Designing a nanobody against a Corynebacterium DUF2218 protein

The starting design is a nanobody (VHH) that sets its three CDR loops against a mostly helical surface of the target, a DUF2218 domain-containing protein from Corynebacterium. Every structure and outcome here is computed, and none has been confirmed by experiment.

Target sequence: MTASSTARVKTDRPGRYGKQLASHFSTKLQTSWDAESGRGHLTFAGEAIGEVDMVVGDRVLLLHLECDEDALDRLERVVGVHLVRFGTRDGLEVAWRRRGGDEGTRWTAADLEG

Starting design: DVQLVESGGGLVQPGGSLRLSCAASGRIPRSYDMGWFRQAPGKEREFIGAIDLELGIPYYALSEKGRFTISRDNSKNTLYLQMNSLRPEDTAVYYCAAAFDAAHDIDNIDYWGQGTLVTVSS

Backbone model:
């Protein structure tokens, strides 16, 4: 069974963070980033299988995660933690919303480990 | 605190194989990567490879050509480096390392082991 989740990450620099996320994971995953269209994609493999689409909007980075149901919590965390850590100085927050409007996980700088 | 302890080093002949282990004590956050570096005499410490603990994905230095394999044992909090077809130039002190996310970046490493010596000599 597949599951999905979305997040709208408010920032004045959505292209910077989308590109940074794709570049960061390029050592581990199949990734793409197209600055002209403002779109990116991550394909997760290994123990958590899924994919994330990124779209640059007006002062927002739009995220759409689709994955195996048992990977949803983990992939929300992986993406959320990375963006929050990249954007600590901008105070980035990632709040996931699952299919049907159910709340997903929420990530802020206070949630970073260590 | 986290402590990393390497083992399995020693003397091996060219063409031989050796498996290094790194046992982690304490809690390593699941967002961390664990990996291996080495430092040959007179050289700078260089990245070999790492594994993303949360995703279970190994990744290797661009120069690595497949003689070394990284794996882990989740039940024992242990990282392995399998080294095959060893050559004299593989002689080095091998270090276990852990870092948030980017273990290939030596400046990003939060925890280092003490190292284990591997000598490849006939």
């Amino acid at each position: 069974m597949t599951a999905s989740s979305t997040a709208r990450v408010k920032t004045d620099r959505p292209g910077r963070y989308g590109k940074q996320l794709a570049s960061h994971f390029s050592t581990k995953l199949q990734t793409s980033w197209d600055a002209e269209s403002g779109r990116g994609h991550l394909t997760f493999a290994g123990e958590a299988i899924g994919e994330v689409d990124m779209v640059v909007g007006d002062r927002v980075l739009l995220l759409h995660l689709e994955c195996d149901e048992d990977a949803l919590d983990r992939l929300e965390r992986v993406v959320g933690v990375h963006l929050v850590r990249f954007g600590t100085r901008d105070g980035l927050e990632v709040a996931w919303r699952r299919r049907g409007g159910d709340e997903g996980t929420r990530w802020t700088a206070a949630d970073l480990e260590g | 605190d986290v402590q990393l302890v390497e083992s399995g080093g020693g003397l091996v002949q060219p063409g031989g194989s050796l498996r290094l282990s790194c046992a982690a004590s304490g809690r390593i956050p699941r967002s961390y990567d664990m990996g291996w570096f080495r430092q040959a005499p007179g050289k700078e410490r260089e990245f070999i490879g790492a594994i993303d603990l949360e995703l279970g994905i190994p990744y290797y230095a661009l120069s690595e050509k497949g003689r070394f394999t990284i794996s882990r044992d989740n039940s024992k909090n242990t990282l392995y480096l399998q080294m095959n077809s060893l050559r004299p130039e593989d002689t080095a002190v091998y270090y276990c390392a852990a870092a948030f996310d980017a273990a290939h970046d030596i400046d990003n490493i939060d925890y280092w082991g003490q190292g284990t010596l591997v000598t490849v000599s006939s």

Numbering runs sequentially along each chain, not by an antibody scheme, and residues are the binder's unless marked as the target's. D33 (CDR1), D52 (CDR2) and D101 (CDR3) form salt bridges with target K28, while I57 and Y59 rest against it. Also in CDR2, E54 pairs with target R77 and L55 touches target F44. In CDR3, F100 lies against target V81 and R85. Each design is compared with the baseline, the best design so far.

1. What does P29S/D33F/D52S do? Prediction: a large loss, with no reliable pose. In the baseline, P29 in CDR1 touches target E113, and D33 and D52 pair with target K28. Phenylalanine and serine cannot balance the lysine's charge, a likely cause, although the changes are not separated.

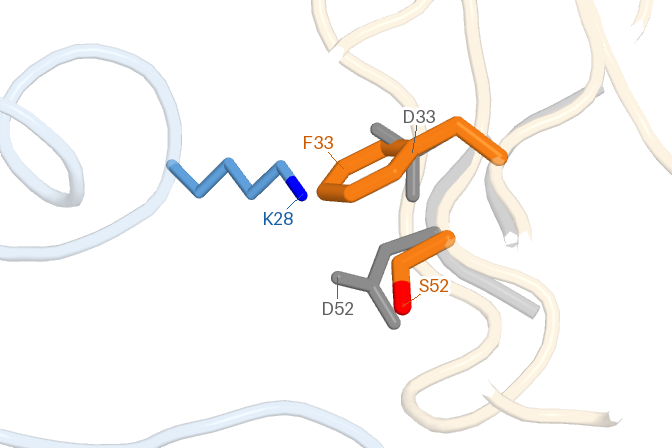
D33F and D52S near target K28, overlaid on the earlier pose, with old side chains gray, new ones orange and target residues blue. Here and below, any dashes link polar atoms that lie close in one sampled model; some don't hold up in repeat predictions, and the text doesn't count them.

2. How does F100Y, in CDR3, fare? Prediction: binding is essentially unchanged, and the baseline stays. The tyrosine hydrogen-bonds to target R85 but gives up contact with target V81. D101 trades its salt bridge with target K28 for one with target R85, so gains and losses may cancel.

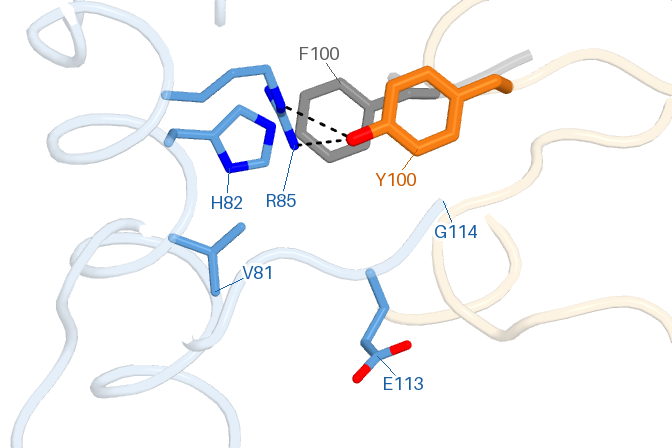
F100Y with target V81, H82, R85 and E113.

3. What follows from E54Y/L55D/F100K? Prediction: the design severely underperforms in silico and cannot be placed with confidence. It removes the acid facing target R77, puts a charge where leucine meets target F44, and brings a lysine to the position beside target R85. Any of these mismatches could contribute.

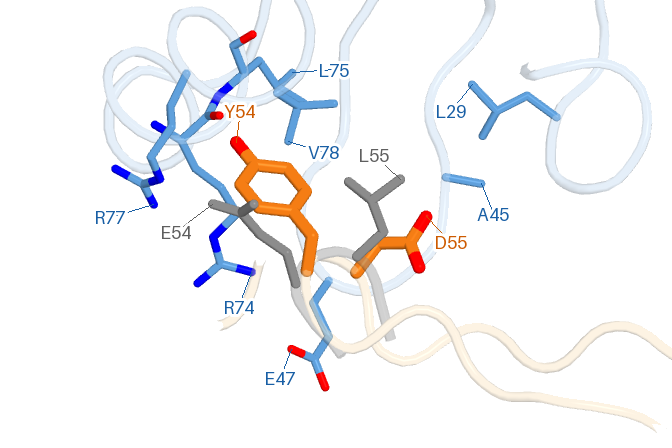
L55D and E54Y overlaid on the earlier pose, with target E47, R74, R77 and V78.

4. What about Y59Q, in CDR2? Prediction: a gain, making this the baseline. Tyrosine rests against target K28, whereas glutamine also reaches target T27 and hydrogen-bonds to it. That polar match, with new contact between F100 and target F86, may outweigh the bonds D101 loses to target K28 and H82.

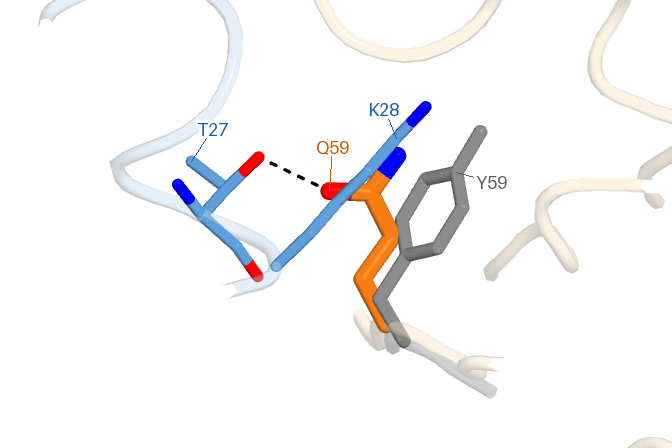
Y59Q with target T27 and K28.

5. How does Q59Y/F100Y/N108G compare? Prediction: about level with the baseline, which stays. Restoring Y59 forfeits the hydrogen bond to target T27, while Y100 forms one to target R85 and loses the phenylalanine's contacts with target H82 and F86. Position 108 in CDR3 has no steady target contact either way.

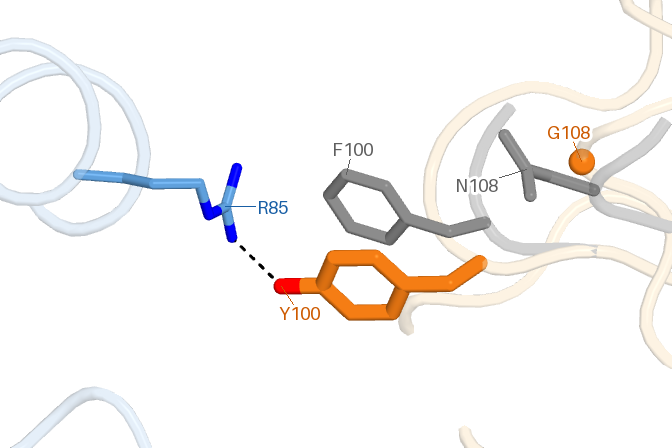
F100Y and N108G with target R85, the old binder overlaid on the new pose.

6. What happens with G56L/Q59Y/N108G? Prediction: the changes are predicted to impair binding and are dropped. G56 in CDR2 only grazes target E47, but leucine presses a nonpolar side chain against this acid, plausibly a poor match. Y59 touches target T27 and K28 without glutamine's hydrogen bond.

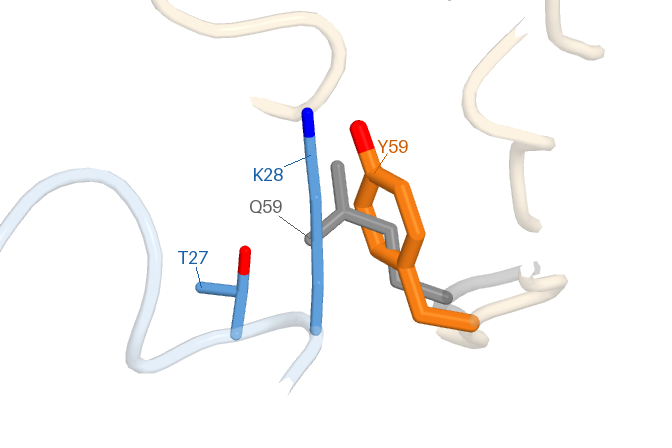
Q59Y with target T27 and K28.

7. What does Q59Y/H104N/N108G do? Prediction: it outperforms the baseline in silico and replaces it. Y59 again touches target T27 and K28 without the hydrogen bond, position 104 in CDR3 loses its contact with target H24, and G108 makes no lasting contact. The contacts do not explain the gain. H104N distinguishes this design from the previous two, but is not tested alone.

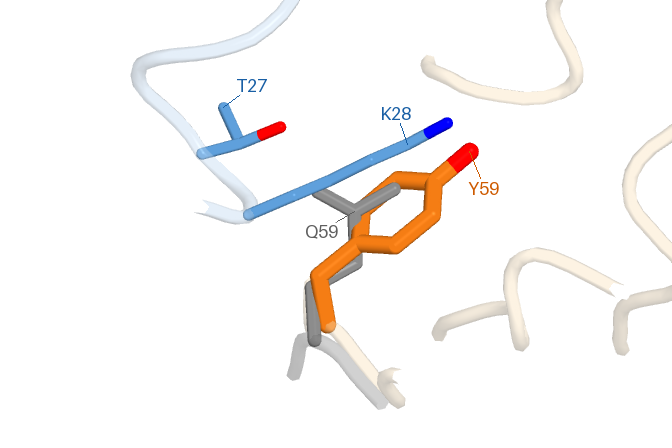
Q59Y beside target T27 and K28.

8. How does G56L fare alone? Prediction: a loss, so glycine stays. Leucine again leans on target E47, which loses its backbone hydrogen bond with L55 and its salt bridge with framework R72. The nonpolar bulk seems to disturb these polar contacts while supplying none of its own.

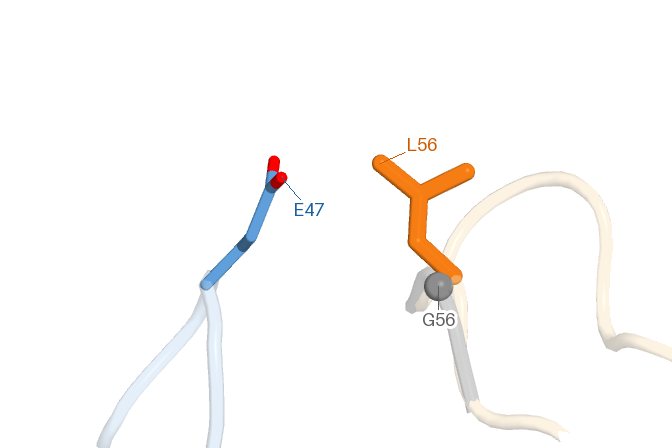
G56L with target E47.

9. What follows from G56H/F100Y/A102V? Prediction: the set is predicted to stabilize the complex, and all three changes carry forward. Unlike leucine, H56 hydrogen-bonds to target E47, which may compensate for L55 again losing its backbone bond there. Y100 lies against target V81, R85 and L112, and hydrogen-bonds through its own backbone to target H82 and through its side chain to the backbone of target E113. Position 102 in CDR3 has no steady contact before or after. This design alone cannot apportion the credit.

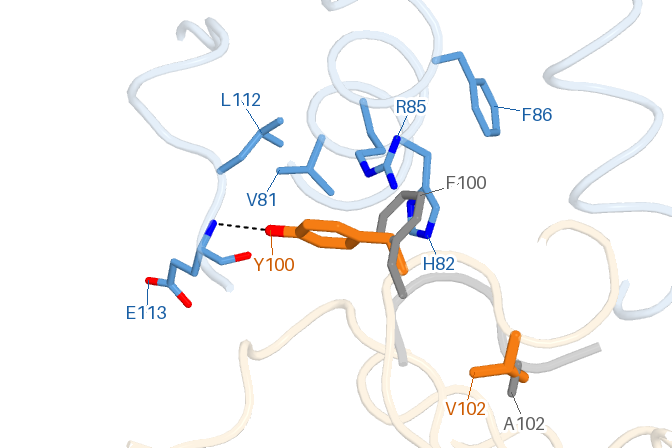
F100Y and A102V with target V81, H82, R85, L112 and E113.

10. What about P58I, in CDR2? Prediction: the change is predicted to improve binding and joins the baseline. Neither residue touches the target consistently, though Y100 now rests against target H82. Replacing the rigid proline may let the loop settle differently, but the contacts offer no direct explanation.

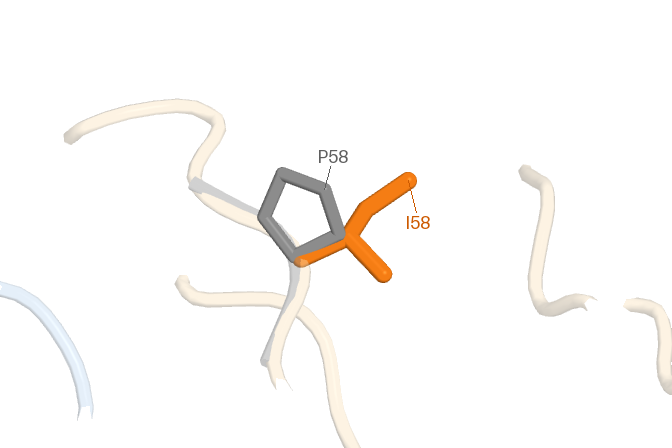
P58I, with no target residue close enough to be drawn.

11. How does Y100F compare? Prediction: it underperforms in silico, so tyrosine stays. Phenylalanine touches target H82, R85 and F86, but loses target V81 and L112 and the backbone bond to target H82. G108 also loses a backbone hydrogen bond that it makes to target R85 in the baseline. The hydroxyl appears to help seat CDR3 here, although it brings no net gain in design 2.

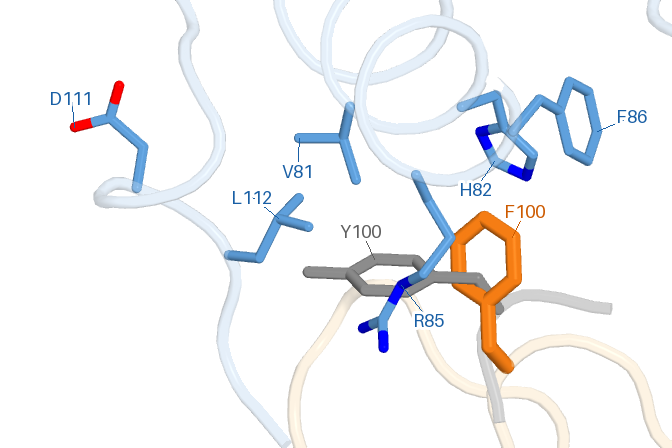
Y100F with target V81, H82, R85, F86 and L112.

12. What does D33L do? Prediction: it is predicted to destabilize the complex severely, leaving no dependable pose. Leucine is similar in size to aspartate but cannot form the salt bridge with target K28. Because this CDR1 change stands alone, it strongly suggests that the charge pair anchors the interface.

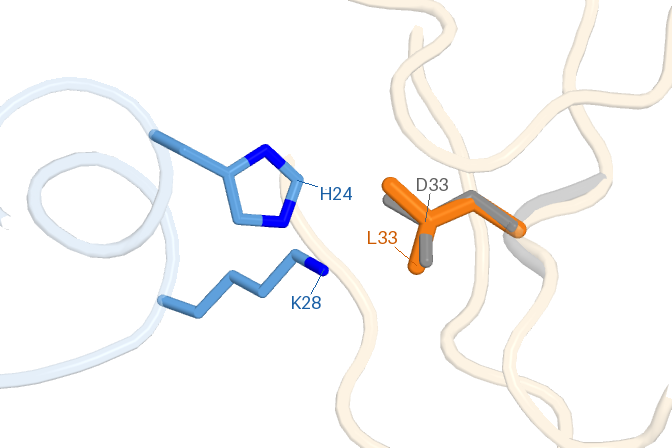
D33L overlaid on the earlier pose, with target H24 and K28.

13. What happens with M34L/D101G/G108N? Prediction: a large loss, and the binder's placement becomes uncertain. D101G deletes a side chain that hydrogen-bonds to target H24 and touches target F86. G108N may restrict the backbone that bonds to target R85, while M34 in CDR1 has no steady target contact to lose. Their separate effects are unknown.

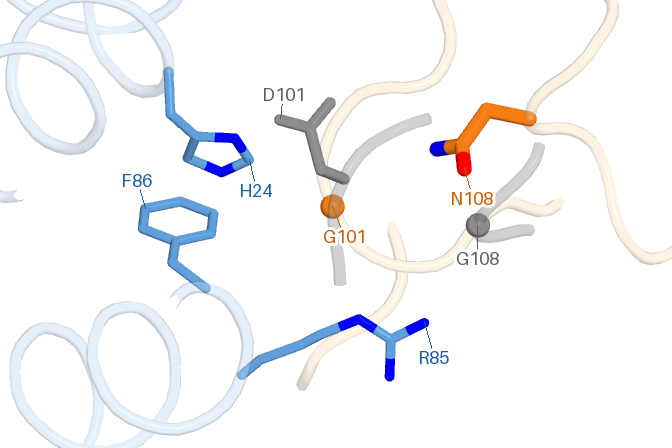
D101G and G108N with target H24, R85 and F86.

14. How does S31A/D52P/I57W fare? Prediction: it falls far below the baseline in silico, without a convincing pose. S31 in CDR1 only brushes the target, but D52 and I57 both meet target K28. Proline removes a salt bridge and may distort CDR2, and tryptophan may crowd the lysine.

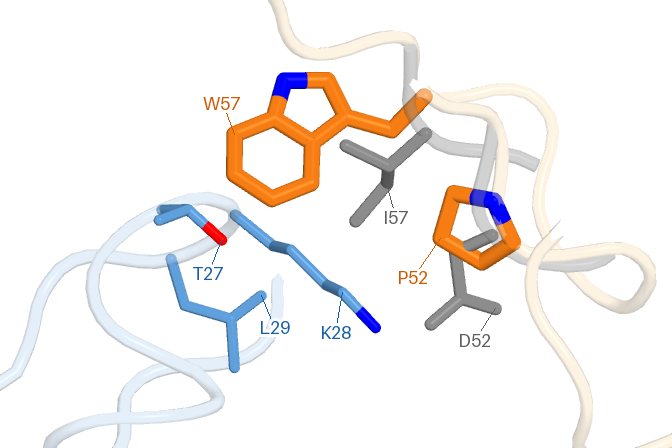
I57W and D52P overlaid on the earlier pose, with target T27, K28 and L29.

15. What follows from D52Q/E54Y/D101Y? Prediction: the changes are predicted to impair binding greatly, and no trustworthy pose emerges. The original acids engage target K28, R77 and H24, respectively. Their replacements can hydrogen-bond but are larger and neutral, probably a poor fit for this basic surface.

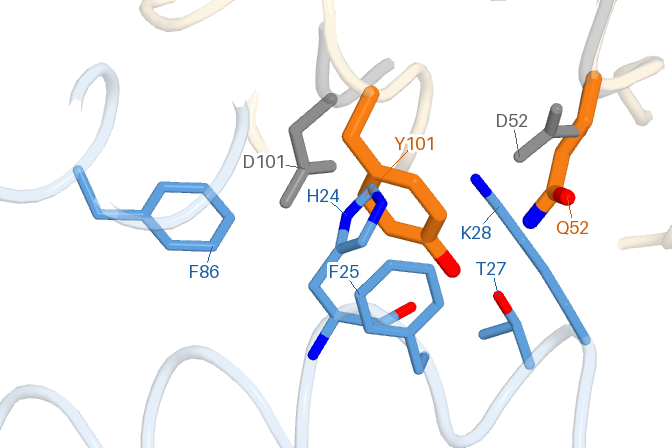
D101Y and D52Q overlaid on the earlier pose, with target H24, K28 and F86.

16. What does Y59Q do on this baseline? Prediction: a loss, so Y59 stays. Tyrosine lies against target T27 and K28, while glutamine now hardly reaches them. The backbone bonds from Y100 to target H82 and from G108 to target R85 also disappear. The same change is a predicted gain in design 4, so its value appears to depend on the surrounding loops.

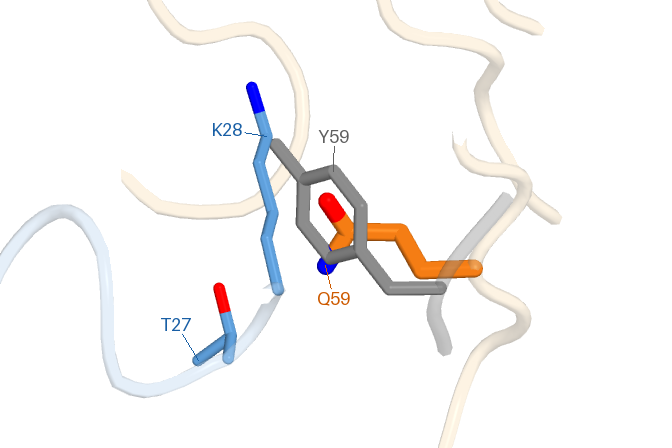
Y59Q beside target T27 and K28.

17. What about D52F/L55R/G108K? Prediction: a large loss, with no well-defined complex. D52F removes a salt bridge to target K28, L55R puts a charge at the nonpolar patch of target F44 and V78, and G108K adds one near target R85. Each could plausibly hurt.

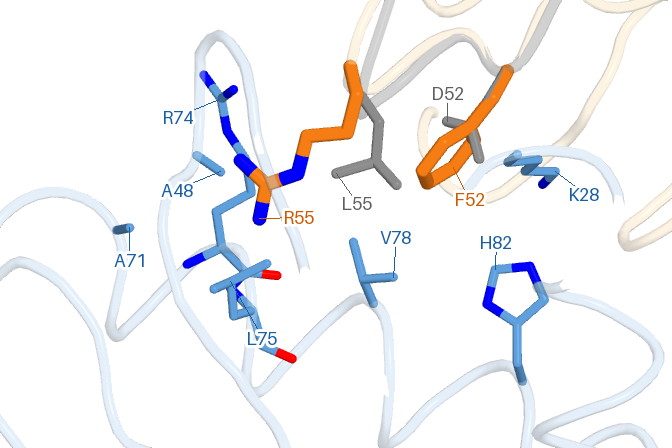
L55R and D52F overlaid on the earlier pose, with target K28, R74, L75 and V78.

18. How does E54Y fare alone? Prediction: it underperforms by a wide margin in silico and is dropped. Tyrosine still touches target R74, R77 and V78, and even adds a backbone hydrogen bond to target R74, but the salt bridge to target R77 is gone. New hydrogen bonds from R30 and S31 do not make up the difference, suggesting that charge is what matters at position 54.

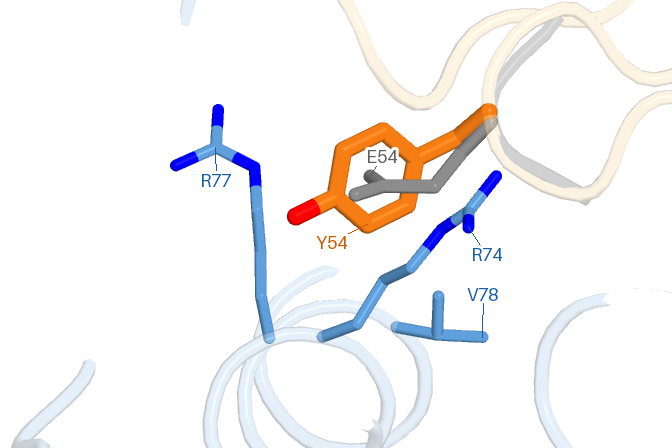
E54Y with target R74, R77 and V78.

The best overall is design 10, which carries G56H/P58I/F100Y/A102V/H104N/N108G. It far outperforms the starting design in silico, and its interface is modelled with confidence.

Final design: DVQLVESGGGLVQPGGSLRLSCAASGRIPRSYDMGWFRQAPGKEREFIGAIDLELHIIYYALSEKGRFTISRDNSKNTLYLQMNSLRPEDTAVYYCAAAYDVANDIDGIDYWGQGTLVTVSS

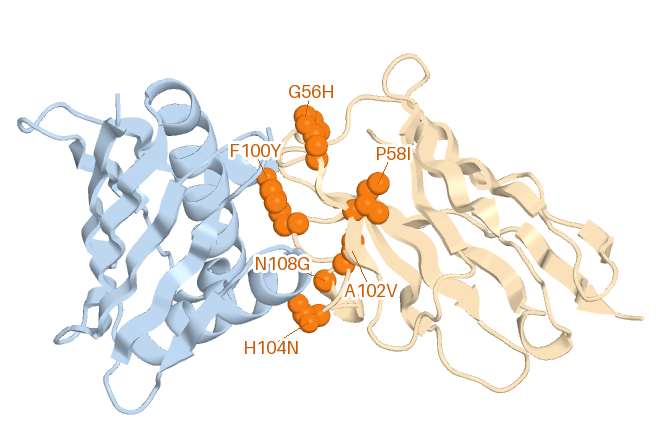
The final complex, with the target pale blue, the binder pale orange and side chains that differ from the start as orange spheres.

Against this target, the predictions favor acids facing its basic residues: D33 and D52 at target K28, and E54 at target R77. Single changes support D33 and E54, while the evidence for D52, and for D101 at target H24, comes only from combined changes.

Around these charges, the favored design has nonpolar L55 against target F44 and V78, I57 alongside target K28, a hydrogen-bonding histidine at 56 for target E47, and glycine at 108 with its backbone bonded to target R85, though none of these is tested alone. Single changes favor isoleucine over proline at 58 and, in the final setting, tyrosine at both 59 and 100. The predictions argue against neutralizing the acids or placing leucine at 56 and, less certainly, against a charge at 55 or a lysine near target R85.